# Fitting a nanobody to a sunflower helical domain

An acidic surface is costly to bury. Carboxylates shed water reluctantly, while nonpolar side chains beside them gain from being covered, so a binder must serve both kinds of chemistry within a small area. This is the problem posed by a tetratricopeptide-like helical domain from Helianthus annuus, whose site mixes aspartates and glutamates with leucines, methionines and phenylalanines.

Target sequence: MVAPIRHVRRCLSYLMINKAEEALRDAMQAQIINPEWSLAFYLQTAALLSLGILDKDAHEMLEDAIFLDSQRKIHWYA

Starting nanobody: QVQLVESGGGLVQAGGSLRLSCAASGFTSGIYQMYWYRQAPGKEREWVAAIVPVVDLAEYADSVKGRFTISRDNAKNTVYLQMNSLKPEDTAVYYCYVLRRGHYWGQGTQVTVSA

All structures and binding outcomes here are computed by a prediction model, not measured. Residues are numbered sequentially along each chain, not by an antibody scheme, and every replacement is in the binder.

## CDR3 and the acidic helix

The P53R, R101F, H103Q candidate is set against the starting design, and its predicted binding is far superior. Binder R53 forms a salt bridge with target D57, where proline had no steady contact. F101 gives up arginine's salt bridges to target E60 and D64 but packs against E63 and F67, keeping the backbone hydrogen bond to D64. Q103 rests on target E36 instead of hydrogen bonding to it. The credit cannot be divided, and all three replacements are carried forward.

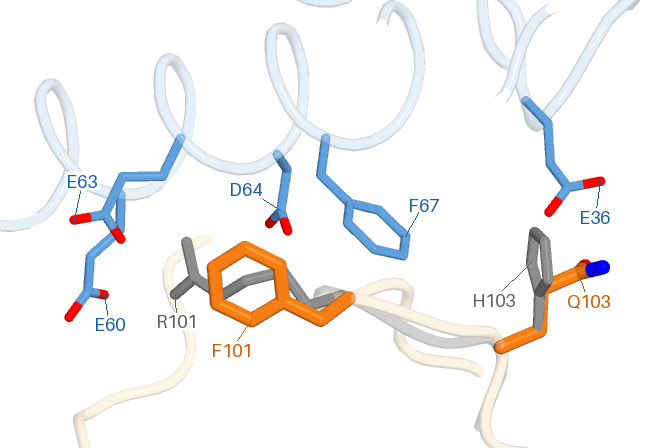
R101F and H103Q beside target E36, E60, E63, D64 and F67, with old side chains gray, new ones orange and target residues blue. Throughout, dashed lines are the polar contacts of just the one model drawn; the text goes by what most predictions agree on, which may be fewer bonds.

The model suggests that Y35N, L99I and R100N leave affinity far lower than in the best design so far. Binder N35 loses tyrosine's hydrogen bond to target Q31, and I99 keeps target F41 but turns from D64 and L68 toward Q31 and P35. Short, neutral N100 cannot reproduce arginine's salt bridges to target E60, E63 and D64, a plausible part of the loss. The candidate is discarded.

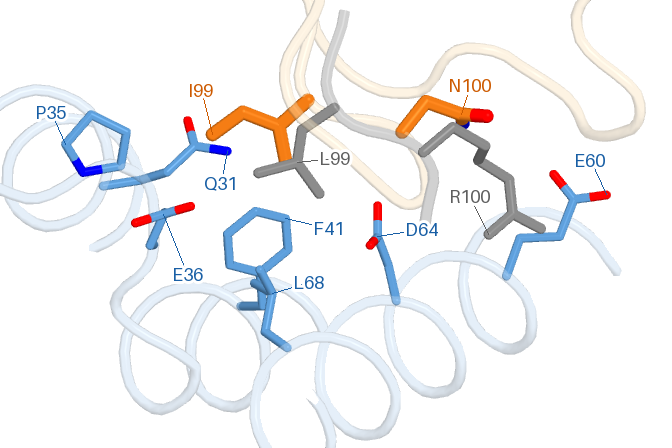
L99I and R100N with target Q31, P35, F41, E60, D64 and L68.

## CDR1, CDR2 and the nonpolar patch

The G30D, V55F candidate is predicted to bind worse and is set aside. Binder D30, like glycine, only grazes target E60, but brings negative charge near it. F55 meets target L51 instead of L48 and I53, perhaps because the ring is too large for valine's place. Binder Y32 also loses its hold on target E60 and D64.

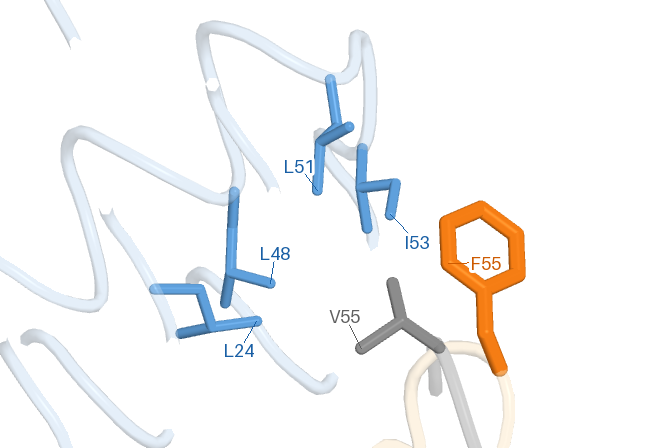
V55F with target L24, L48, L51 and I53.

In the model, the Q33I, V54N candidate looks like a much worse binder than the best design so far, and it is dropped. Binder I33 packs on target M28 and Q44 but cannot make glutamine's hydrogen bonds to Q31 and Q44. Polar N54 merely brushes target I53, where valine lay against L48, I53 and D57. The pose shifts, possibly because both sites now have mismatched polarity.

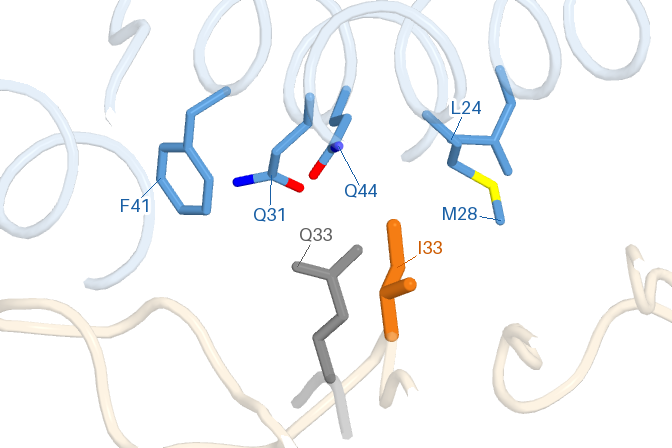
Q33I with target L24, M28, Q31, F41 and Q44.

## Around target E60 and D64

Together, E59D, L99F and R100Y are expected to leave affinity about intact, so the best design so far stands. The shorter binder D59 keeps a hydrogen bond to target Q29 but loses the salt bridge to R25. Y100 forfeits arginine's salt bridges, while F99 adds target F67 to leucine's contacts. Gains and losses may be cancelling.

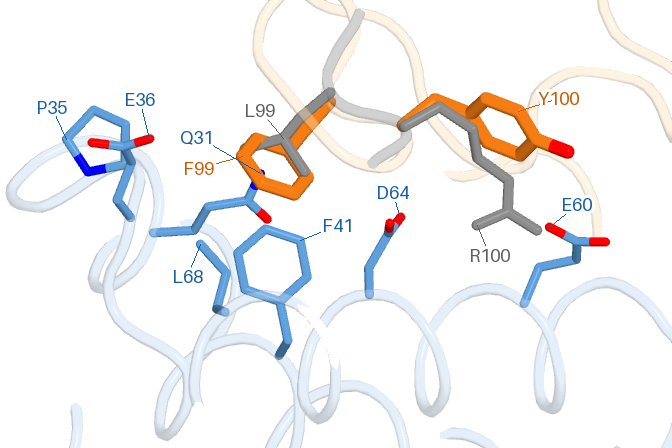
L99F and R100Y with target P35, F41, E60, D64 and L68.

The S29K, Y32L candidate is compared with the best design so far, and its computed binding is inferior. Binder K29 exchanges serine's hydrogen bond to target E60 for a salt bridge to E63, while R100 loses its own bridge to that residue. L32 still covers target D57, E60 and M61, but has no hydroxyl to offer D64. Neither replacement is kept.

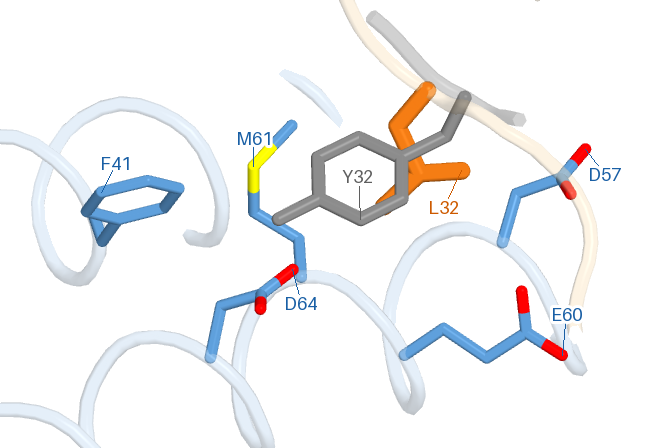
Y32L with target D57, E60, M61 and D64.

The model suggests that V54G and R100D leave affinity far lower than before, and they are rejected. It finds no reliable pose, so any explanation rests on the earlier structure. There, glycine would remove the binder's packing against target L48 and I53, and aspartate would face the like charges of target E60, E63 and D64.

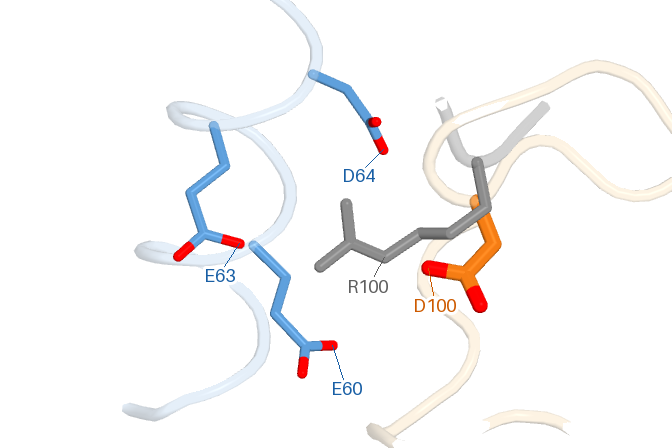
R100D, laid onto the earlier design's pose, with target E60, E63 and D64.

The F101E candidate is predicted to bind far worse and is not retained. The binder's backbone hydrogen bond to target D64 survives, but packing on F67 disappears and the new carboxylate sits close to target E63 and D64. This lone replacement shows that the side chain matters here, probably through both lost packing and charge repulsion.

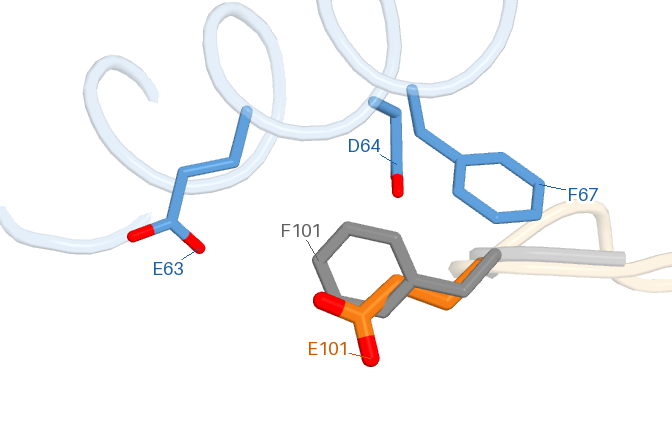
F101E with target E63, D64 and F67.

The R100K, F101L candidate looks, by prediction, like a much worse binder than the best design so far, and it too is dropped. Binder K100 bridges only to target E60, whereas arginine's broad guanidinium group also engages E63 and D64. L101 still touches target F67 but leaves E63. Preserving charge and hydrophobicity is apparently not enough, though either replacement could dominate the loss.

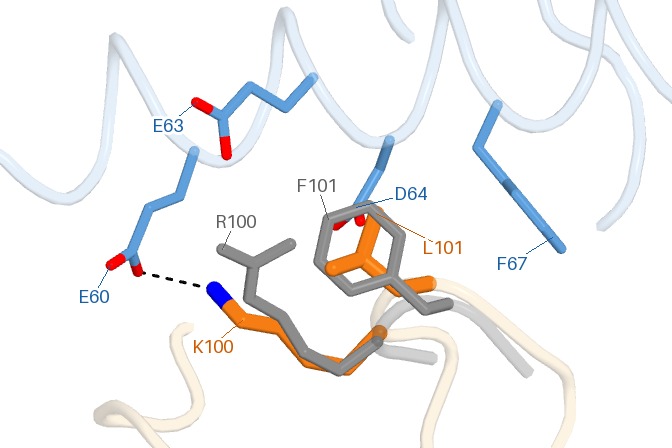
R100K and F101L with target E60, E63, D64 and F67.

Y32A and Q103E are expected to lower affinity, and neither is adopted. Binder A32 still touches target D57 and M61 and makes a backbone hydrogen bond to E60, but tyrosine's bond to D64 is gone. E103 makes only marginal contact with target P35 and E36, the latter an unpromising neighbor for another acid.

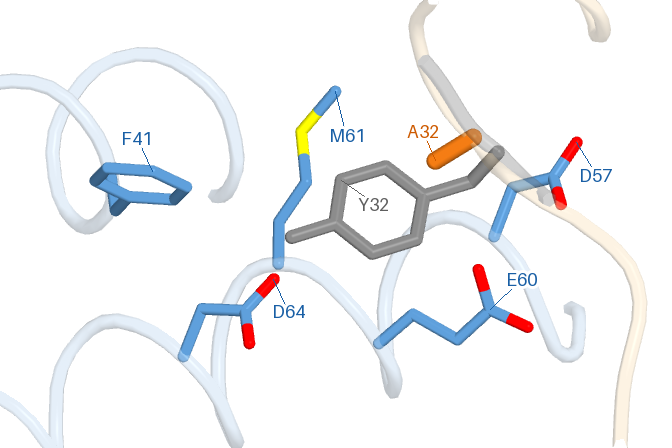
Y32A with target D57, E60, M61 and D64.

## The flanks of the site and the acidic helix

The G30Y, L57V candidate is set against the best design so far, and its predicted binding is indistinguishable, so nothing is carried forward. Binder Y30 packs along target K56, D57 and E60 and hydrogen bonds to D57. The smaller V57 keeps target E21, L24 and R25 but loses M28. Binder S29 and Q33 also give up hydrogen bonds, which may offset the new contacts.

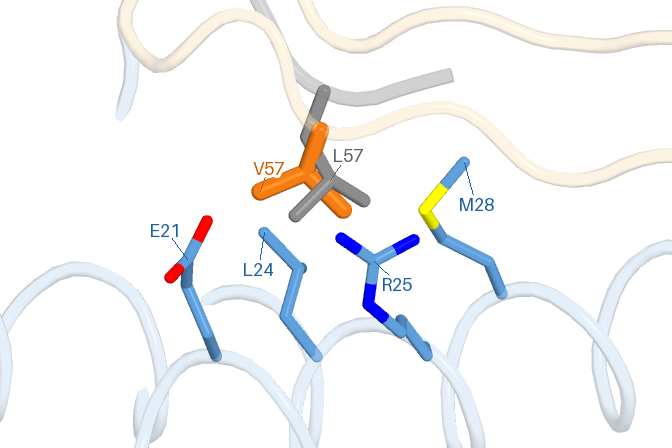
L57V with target E21, L24, R25 and M28.

The model suggests that Y32A alone leaves affinity lower than before, so tyrosine stays. Alanine scarcely reaches target D57, E60 and M61 and offers D64 no hydrogen bond. With no accompanying replacement, the loss belongs to this position. Tyrosine probably suits it because the ring covers the helix while the hydroxyl satisfies a carboxylate.

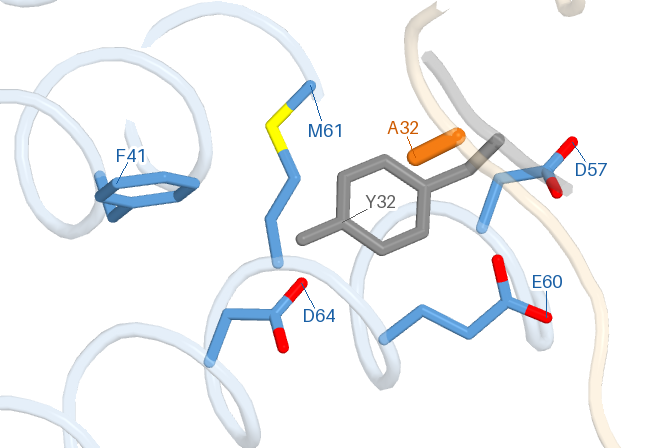
Y32A with target D57, E60, M61 and D64.

The R53N, R100N, F101E candidate is predicted to bind far worse and is discarded. No dependable pose emerges. The replacements remove the arginines that paired with target D57, E60, E63 and D64, and add an acid already unfavorable on its own, so poor charge matching is a likely cause.

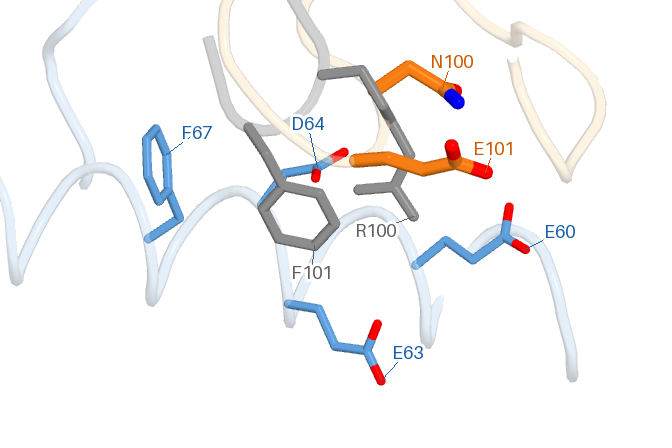
R100N and F101E, with target E60, E63, D64 and F67.

## Target F41, I32 and their surroundings

In the model, the L99F candidate looks like a better binder than the best design so far, and it takes over that role. Phenylalanine keeps leucine's contacts with target F41, D64 and L68 and extends to E36 and F67. The larger ring seems to fill this mostly nonpolar surface more completely. Its earlier neutral showing suggests that E59D, R100Y or both masked the benefit.

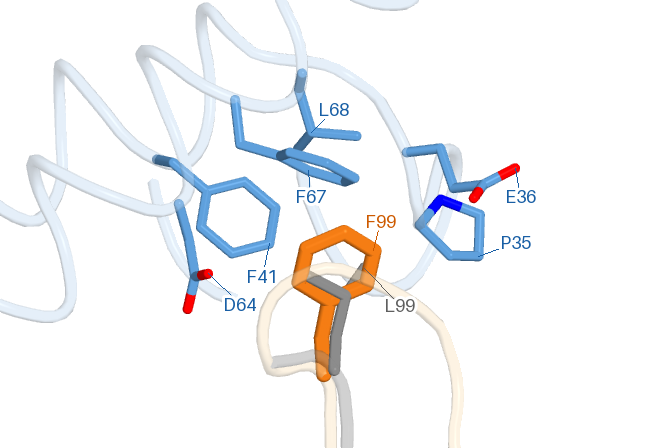
L99F with target E36, F41, D64, F67 and L68.

Y35F and G102R are expected to raise affinity further, and both are carried forward. Binder F35 keeps packing on target I32 but loses the hydrogen bond to Q31. R102 makes no steady contact, where glycine grazed target F67. Nearby, binder Q103 gains a hydrogen bond to target E36 and F99 leaves F67. These contacts do not clearly explain the gain, although added positive charge might suit an acidic site.

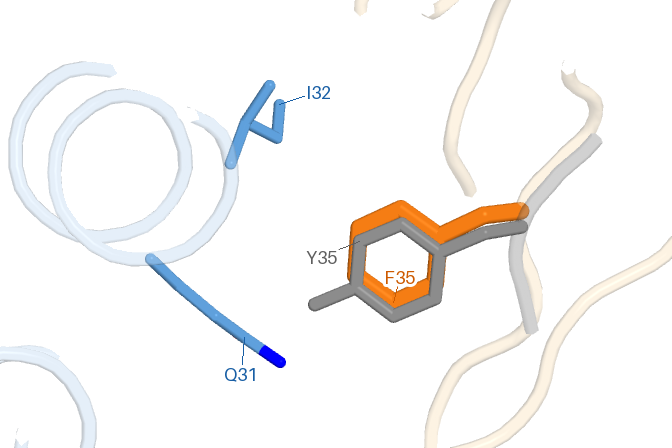
Y35F with target Q31 and I32.

The A50V, V54Y, Y97K candidate is weighed against this new best design, and its computed binding is inferior, so it is set aside. Binder V50 gains packing on target M28, and K97, like tyrosine, only skims target P35. Y54 leaves target L48 and I53 to lie against D55 and D57, while neighboring binder V55 also loses L48. Uncovering this nonpolar patch may outweigh the gain at M28.

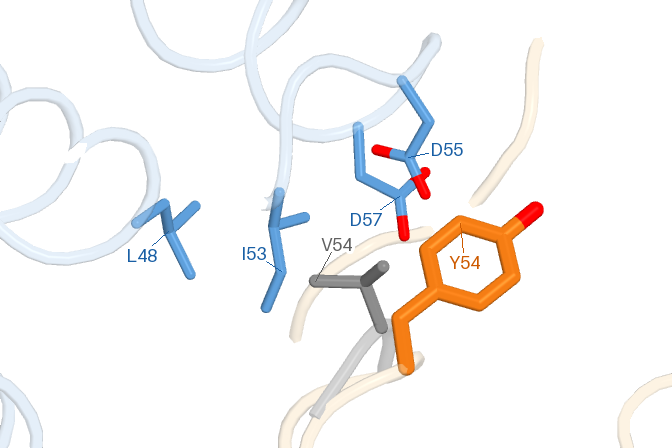
V54Y with target L48, I53, D55 and D57.

## The whole interface

The best design overall carries Y35F, P53R, L99F, R101F, G102R and H103Q. It is predicted to bind far better than the starting nanobody, with a confidently modelled interface.

Final sequence: QVQLVESGGGLVQAGGSLRLSCAASGFTSGIYQMFWYRQAPGKEREWVAAIVRVVDLAEYADSVKGRFTISRDNAKNTVYLQMNSLKPEDTAVYYCYVFRFRQYWGQGTQVTVSA

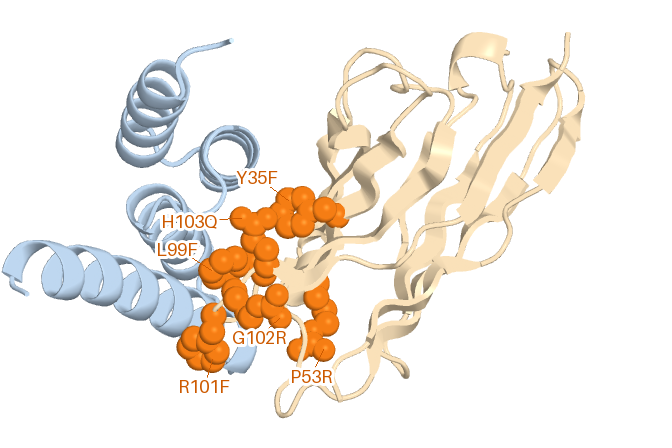
The whole final complex, with the target pale blue, the binder pale orange and side chains that differ from the start as orange spheres.

The predictions favor a binder that meets the target's acidic helix with both arginines and aromatic rings. Binder R53 pairs with target D57, and R100 spans E60, E63 and D64. The best-isolated preferences are in the binder's rings: tyrosine at 32 to hydrogen bond with target D64, phenylalanine at 99 over target F41 and L68, and phenylalanine rather than an acid at 101 beside target F67.

With less certainty, because these positions change only in combination, the predictions favor compact valines at binder 54 and 55 against target L48 and I53, glutamine at 33 between target Q31 and Q44, and a ring at 35 over target I32. They disfavor acids facing the acidic helix, smaller side chains at binder 32 and 100, and tiny, polar or bulky substitutes for the paired valines.